The target is a G domain-containing protein from Candidatus Lokiarchaeota, possibly a single domain of the full protein. The site combines a largely hydrophobic helix face with neighbouring strands and loops, and a 63-residue minibinder meets it mainly through its first two helices. All structures and binding outcomes here are computed, not measured.

Target sequence: MAIIGLMGAMNVGKTAVLKMFVNYVENEKIGKIEGGVECTIEKKDFKGESEIEVKDGEGFSKTITPNKVVFIETKTSKQHTLFAPGGDRDRAVIRMGIITISRIARQIVGLFALDESLKDQFKLYDLVRYMPKKIHICLNKYDLLEGTDEEKKKTLEKKKEDITNYFKKRRIIVEGFYFTCAIDKPNFLEQNDNTARMILDLVLNREPKD

Starting binder: ETEVARTLRELSADLRRFLREEGVPVTPKIRNAMRYNLARVVYVMGAELSDYLPLIEEYVGQL

In silico complex, binder last:
């Protein structure tokens, strides 16, 4: 059983990544993409994002059920869990959630949004005390990257360098990068596929493609 | 001790240390956040929440 945690600042697309993976499995796309394997969804729970009416002192308010996907590799019957913390606005509560994900996840994917400053997104990771020695990076919202092809290439290389250096200062090795678009868009099919391929690479212990 | 119980113990210690070091007041919201995060361990690890509720409440009470 592999437990994979998605980590990232607010609005980087953590839930969209989970939902796209589920969509790929449920629509029988997961076995058809490059590097794909057949899977089934055992359980999916997205209630952690929903606004549940909260009463003070009720415990288990709207944050009791994290976004969670449990899936099974069809050929091996191996079960895997993919999860992302629910959103919260309180800085201390957010930091408690990050400490929790760092304790229970076997592997962590750090999500970054390509349309926002890395400096602001690093602030989330500054709060994390217990990180694995290696991490995978998902550069999401590829569809919002602007510029000519050459300008985009330069931007991506700079962002990869900055992220690698940030984690290197923390003695954390960046194992690789995925460029994703977690919104179904015709012109970004490869980046849609990468959303699902990333999850499979992690559970199958495959090396990330450049 | 089960793996879930060990994880709850270790996480509870981490979260208490964090709250103390950062000077975060233990409000009802923070107690709920502790409870939620401990329950998340049980949920993510595929165990039955009812089996661990007494232990979770013990750790919440230590705040």
């Amino acid at each position: 059983m592999a437990i994979i945690g998605l980590m990232g600042a607010m609005n980087v697309g953590k839930t969209a990544v989970l939902k796209m993976f589920v969509n790929y499995v449920e629509n029988e796309k997961i076995g058809k993409i490059e590097g794909g394997v057949e899977c089934t969804i055992e359980k999916k729970d997205f209630k952690g994002e929903s606004e549940i009416e909260v009463k003070d002192g009720e415990g288990f308010s709207k944050t009791i059920t994290p976004n969670k996907v449990v899936f099974i590799e069809t050929k091996t019957s191996k079960q895997h869990t993919l999860f992302a913390p629910g959103g919260d606005r309180d800085r201390a509560v957010i930091r408690m959630g990050i400490i929790t994900i760092s304790r229970i996840a076997r592997q962590i994917v750090g999500l970054f949004a390509l349309d926002e400053s890395l400096k602001d997104q690093f602030k989330l990771y500054d709060l994390v005390r217990y990180m694995p020695k290696k991490i995978h990076i998902c550069l999401n919202k590829y569809d919002l990257l602007e510029g000519t092809d050459e300008e985009k290439k330069k931007t991506l290389e700079k962002k990869k360098e900055d992220i690698t250096n940030y984690f290197k200062k923390r003695r954390i090795i960046v194992e690789g990068f995925y460029f994703t678009c977690a919104i179904d868009k015709p012109n970004f099919l490869e980046q849609n596929d990468n959303t699902a391929r990333m999850i499979l690479d992690l559970v199958l212990n495959r090396e990330p493609k450049d | 001790e089960t793996e879930v119980a060990r994880t709850l113990r270790e996480l509870s210690a981490d979260l208490r240390r964090f709250l103390r070091e950062e000077g975060v007041p233990v409000t009802p919201k923070i107690r709920n956040a502790m409870r939620y995060n401990l329950a998340r361990v049980v949920y993510v690890m595929g165990a039955e929440l009812s089996d661990y509720l007494p232990l979770i409440e013990e750790y919440v009470g230590q705040l």

Binder helix 1 lies along target M96, I99 and R103, while helix 2 runs from target V93 towards K68, F83 and I104. Each design mutates the running best binder, initially this one, and its mutations are kept only if it scores higher.

## Design 1: D14E, R35L, V41W

Binder D14 forms a salt bridge with target R103, R35 grazes target F60, and V41 rests on target I104. With all three mutated, predicted binding is reduced.

E14 keeps the bridge and adds target I99 and Y130, L35 meets target V54, and W41 covers target R103 and I104. Binder R17 loses its hydrogen bond to target Y130. The added bulk may disturb the fit, though no mutation is isolated.

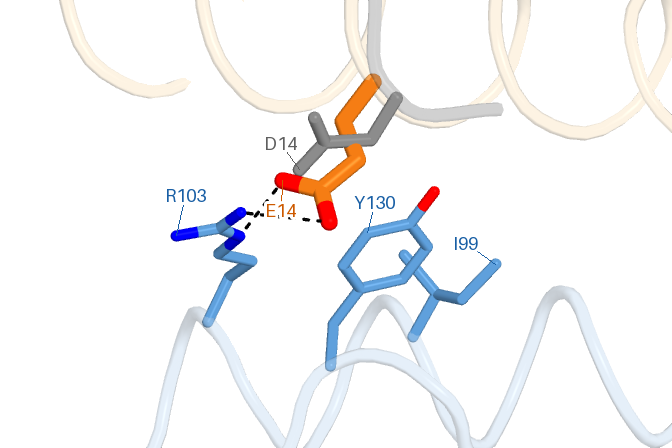
D14E near target I99, R103 and Y130, with the old side chain gray, the new one orange and target residues blue. In every panel, a dashed line is a polar contact in that particular model; the text counts only contacts that most of the models share.

## Design 2: R35T

Threonine replaces the binder arginine that brushes target F60. Predicted binding is essentially unchanged. T35 packs against target V54, and the long, charged side chain seems dispensable.

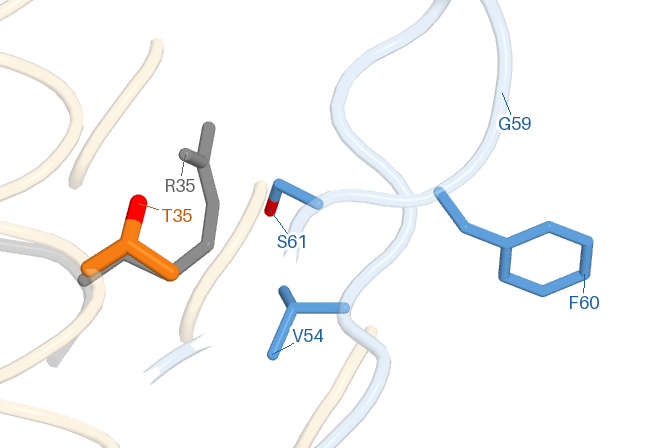
R35T beside target V54, F60 and S61.

## Design 3: Y43F

Binder Y43 hydrogen-bonds to target D45, packs against D45, P66 and K68, and makes a backbone hydrogen bond with K68. Without its hydroxyl, the design scores level with the running best.

F43 moves onto target T65 and keeps the backbone bond, suggesting that the D45 interaction contributes little.

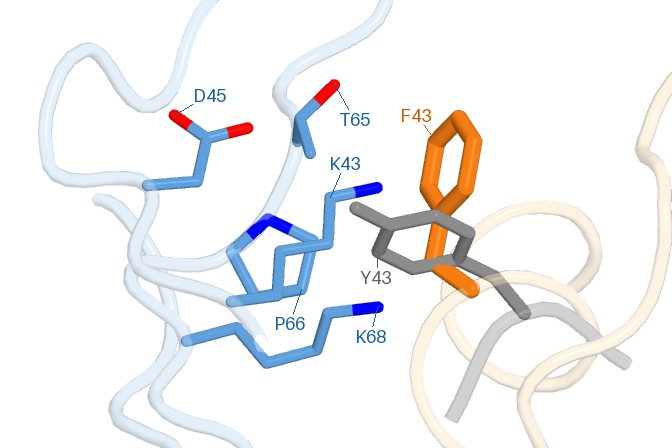
Y43F among target D45, T65, P66 and K68.

## Design 4: E10S, D14W, L53F

Binder E10 and D14 both form salt bridges with target R103, while L53 has no lasting target contact. The modelled interaction gets weaker.

S10 hydrogen-bonds to target R103, W14 packs against target I99, R103 and Y130, and F53 stays off the interface. The new contacts probably fail to repay the lost charge pairing.

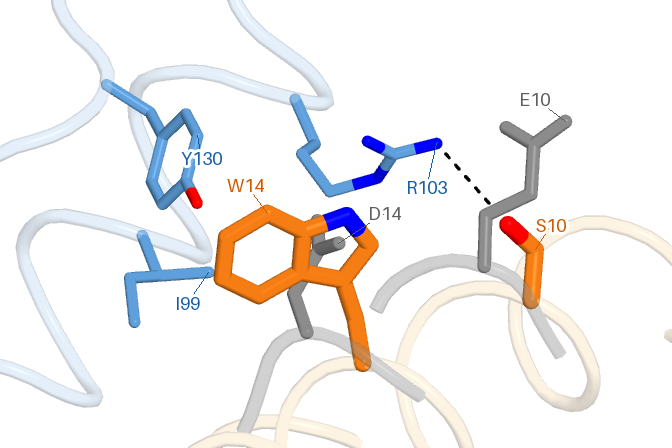
D14W and E10S near target I99, R103 and Y130.

## Design 5: F18Y, Y36N, N37P

Binder F18 lies against target R95, M96 and I99, Y36 against target T63 and I64, and N37 hydrogen-bonds to target T100. Predicted binding is sharply reduced.

No reliable pose emerges, so new contacts cannot be read. Proline lacks the backbone NH a helix needs, making N37P a plausible but unproven cause.

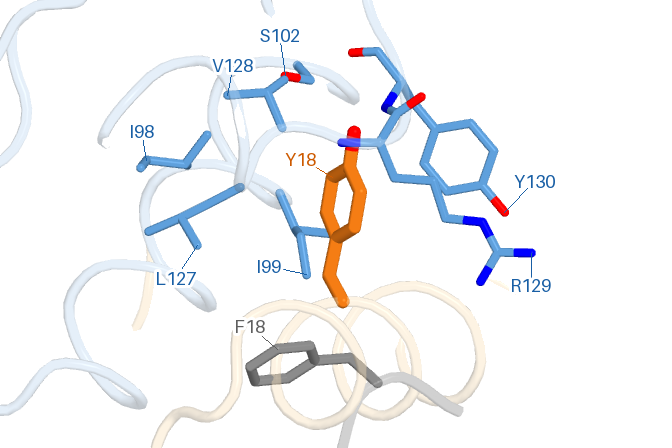
F18Y near target I99, L127 and Y130, with the variant laid onto the earlier pose.

## Design 6: V44Y

Binder V44 sits on the hydrophobic target pair F83 and I104. Tyrosine here scores about the same as the running best.

Y44 keeps both and reaches target K68, but binder R17 and K29 lose their links to target Y130 and D90, respectively. Gains and losses may cancel.

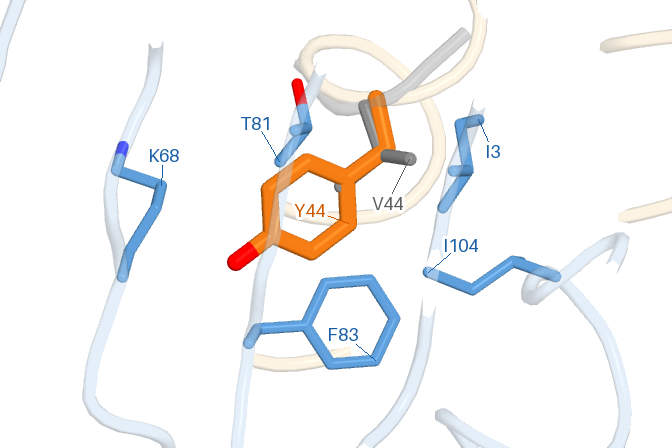
V44Y near target K68, F83 and I104, with the old binder laid onto the new pose.

## Design 7: E22L, N37D, V44I

Binder E22 pairs with target R95, N37 bonds to target T100, and V44 touches target F83 and I104. The modelled interaction becomes much weaker.

There is no trustworthy pose to inspect. One possibility is that D37 places an unpartnered charge against the mostly nonpolar target helix, but the three changes cannot be separated.

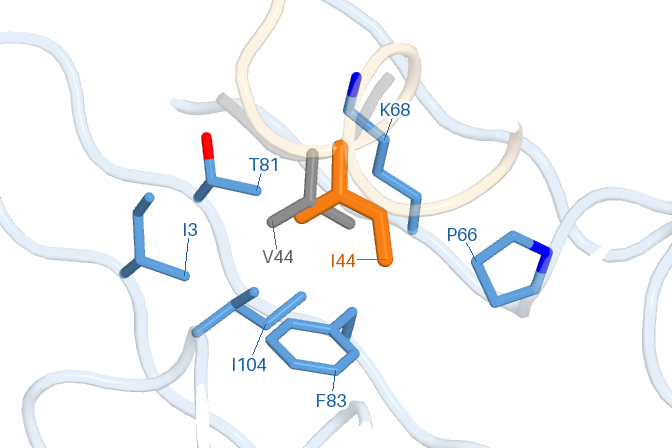
V44I near target P66, F83 and I104.

## Design 8: Y36Q

Glutamine replaces binder Y36, whose ring packs against target T63 and I64. Predicted binding is improved, and this becomes the running best.

Q36 retains that packing and hydrogen-bonds to the backbone of target K62. A slim, flexible amide likely suits this exposed stretch of backbone better than a ring does.

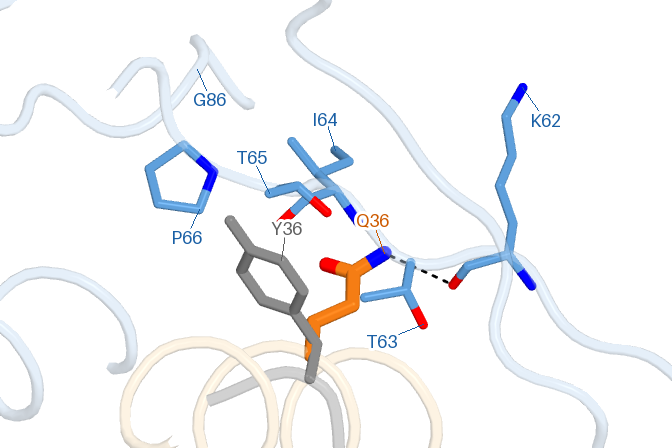
Y36Q alongside target K62, T63 and I64.

## Design 9: N32A, Q36Y, N37F

Binder N32 hydrogen-bonds to target S61, both N32 and Q36 bond to the target K62 backbone, and N37 bonds to target T100. This design scores below the running best.

A32 meets target F60, Y36 meets target I52 and I64, and F37 spreads over target V93, M96, G97 and T100. Packing apparently cannot replace the lost hydrogen bonds, and reversing Y36Q likely contributes.

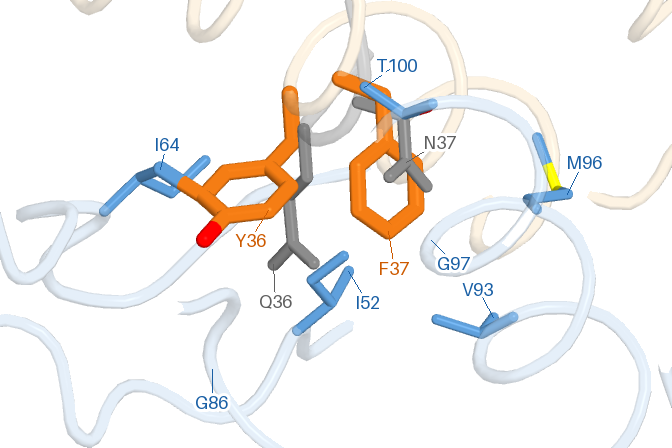
Q36Y and N37F near target I64, M96 and T100.

## Design 10: T7Y, E21S, Y43A

Binder T7 skims target R103 and I104, E21 pairs with target R129, and Y43 lies across target D45, T65, P66 and K68. The modelled interaction weakens.

Y7 reaches target I104, but neither S21 nor A43 holds a contact. Giving up both a salt bridge and an aromatic surface probably outweighs the gain.

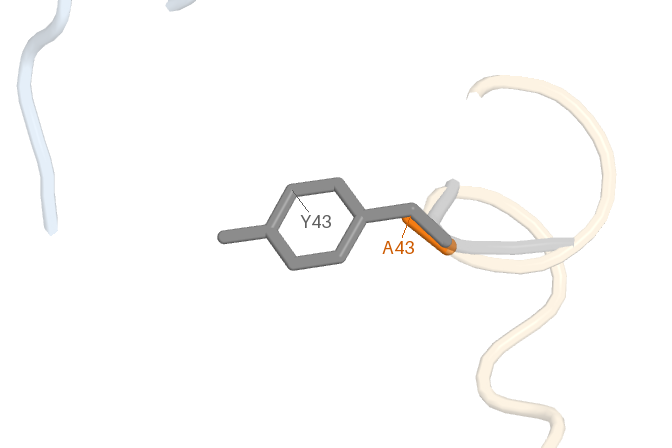
Y43A, with the old binder laid onto the new pose and no target residue close enough to draw.

## Design 11: L11Q, Q36S, V44I

Binder L11 packs against target I99, T100 and R103, Q36 bonds to the target K62 backbone, and V44 covers target F83 and I104. The result scores far below the running best.

Q11 hydrogen-bonds to target T100 and R103 but leaves I99, S36 touches only target T63, and I44 adds target P66. Making a hydrophobic contact polar while shortening residue 36 could explain the drop.

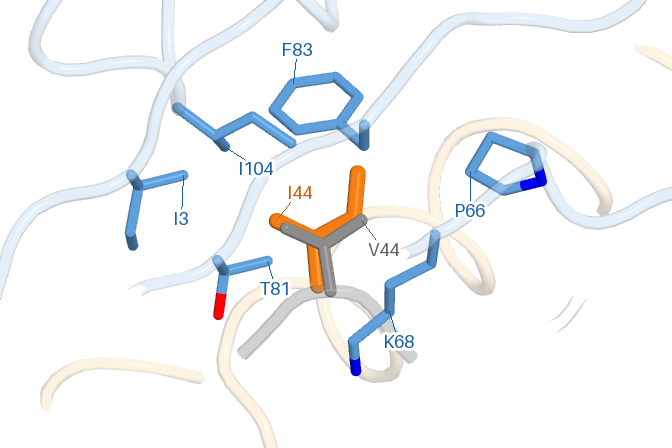
V44I beside target P66, F83 and I104.

## Design 12: V41I

Binder V41, which contacts target I104, grows by one carbon. Predicted binding is reduced.

I41 touches target T100 as well as I104, so the contacts alone do not explain this. Since tryptophan here also belonged to a lower-scoring design, space may be tight.

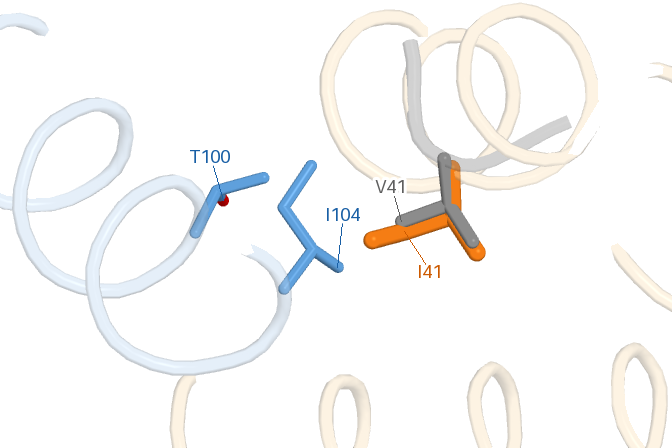
V41I against target T100 and I104.

## Design 13: Q36W

Tryptophan replaces binder Q36, which bonds to the target K62 backbone and packs against T63 and I64. The modelled interaction gets weaker.

W36 rests on target V54 and I64 and loses the hydrogen bond. As with tyrosine, a large ring seems a poor substitute for the amide.

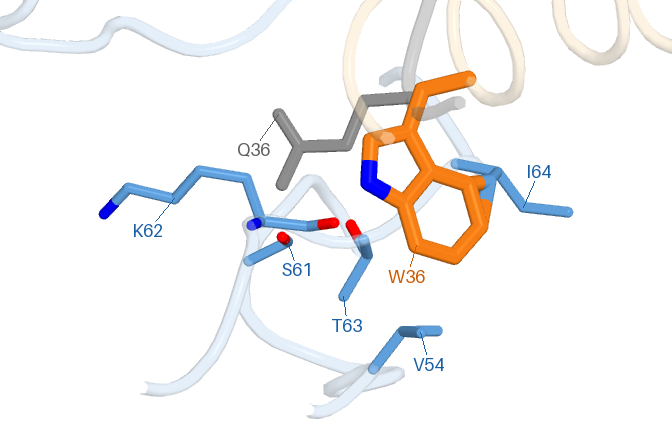
Q36W near target V54, K62 and I64.

## Design 14: Y43W

Binder Y43, spanning target D45, T65, P66 and K68, becomes tryptophan. The design falls below the running best in predicted binding.

W43 keeps target T65, P66 and the backbone bond to K68, but leaves D45. Phenylalanine lost D45 without penalty, so the larger ring's fit is the likelier problem.

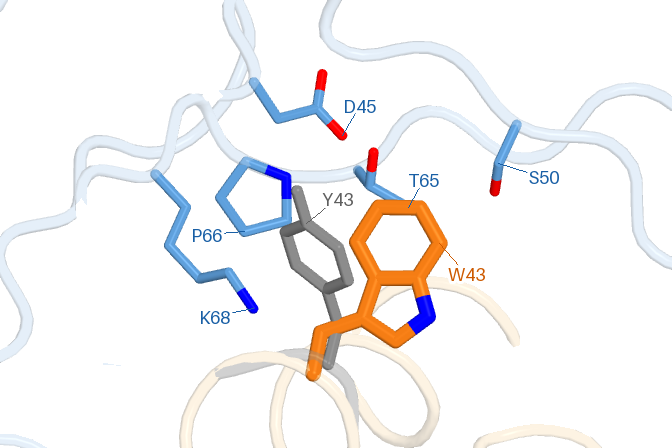
Y43W among target D45, T65, P66 and K68.

## Design 15: P28R, M45F, L53A

None of binder P28, M45 and L53 touches the target consistently. Mutating them leaves predicted binding about the same.

R28 just reaches target D56, F45 packs against target I3, and A53 makes no contact. These peripheral additions appear to count for little.

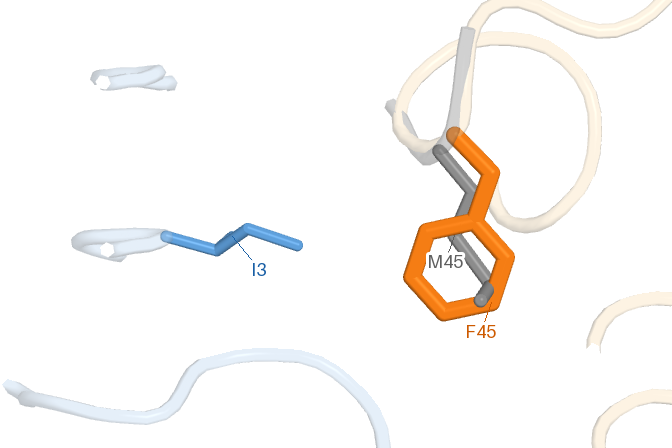
M45F beside target I3.

## Design 16: R40K

Binder R40 packs against target P66 and hydrogen-bonds to the I64 backbone. With lysine, the modelled interaction holds steady.

K40 keeps the packing without the bond, suggesting that either long, basic side chain serves.

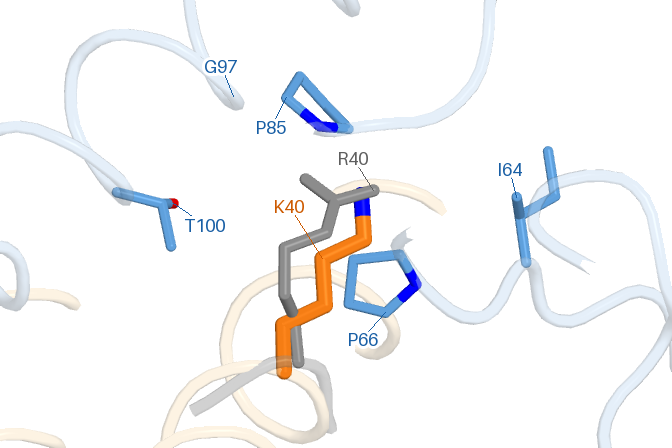
R40K near target I64 and P66.

## Design 17: F18Y, V24I, N32A

Binder F18 contacts target R95, M96, I99 and Y130, V24 touches target A92, and N32 bonds to target S61 and the K62 backbone. The design scores above the running best and replaces it.

Y18 adds target L127 and a backbone hydrogen bond with Y130, and I24 stays on target A92. A32 loses contact, and binder E22 loses its bridge to target R95. Tyrosine's reach into the target loop may drive the gain, though it is never tested alone. If so, design 5 probably suffered from its other mutations.

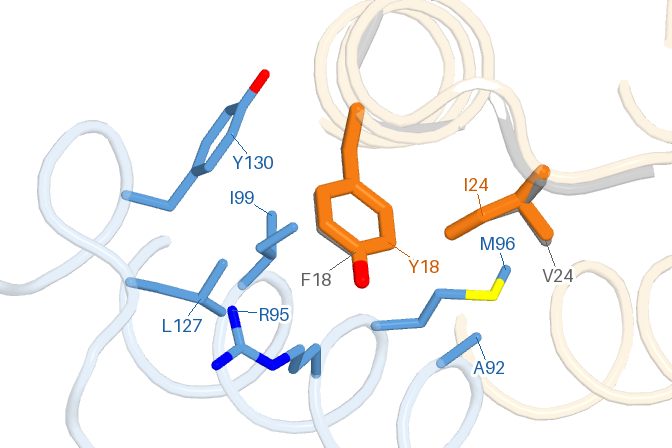
F18Y and V24I near target A92, L127 and Y130.

## Design 18: L15F

Phenylalanine replaces binder L15, which packs against target M96 and I99. Predicted binding is effectively unchanged.

F15 covers the same pair, while binder L19 loses target M96. The ring seems to redistribute packing without improving it.

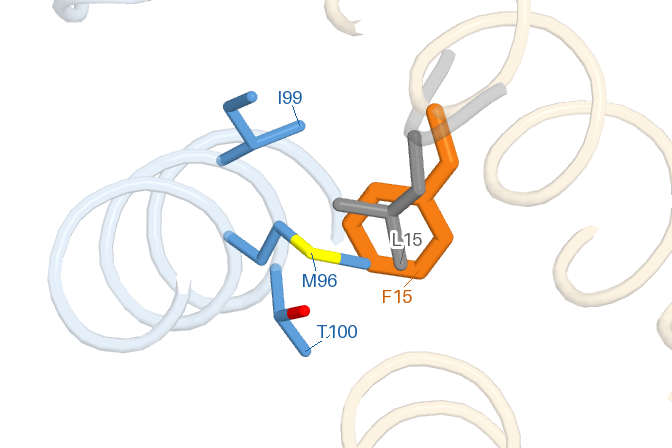
L15F against target M96, I99 and T100.

## The final design

Design 17 is the overall best, carrying F18Y, V24I, N32A and Y36Q. Its modelled interface is confident, and it scores far above the start.

Final binder: ETEVARTLRELSADLRRYLREEGIPVTPKIRAAMRQNLARVVYVMGAELSDYLPLIEEYVGQL

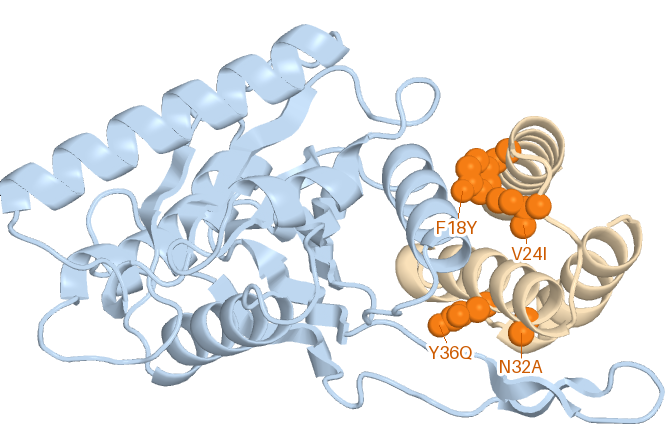
The final complex, with the target pale blue, the binder pale orange and side chains differing from the start as orange spheres.

## What this target wants

The predictions favor a hydrophobic core over target M96 and I99, built from binder L11, L15, L19, I30 and A33, with Y18 extending to target L127 and Y130. Around it, they favor keeping acidic binder residues 10 and 14 opposite target R103, and E21 opposite target R129, although the evidence comes from combined mutations.

On binder helix 2, they favor glutamine at 36, even though its contacts do not persist in the final model. Asparagine at 37 pairs with target T100, and every design replacing it scores lower, always with other changes present. Position 41 suits a small valine against target I104, 43 takes tyrosine or phenylalanine, and 44 accepts valine or tyrosine over target F83.

The predictions argue against large rings at binder 36, extra bulk at 41 and tryptophan at 43, and more tentatively against a polar residue at 11 or proline within helix 2. More contacts alone do not ensure stronger predicted binding.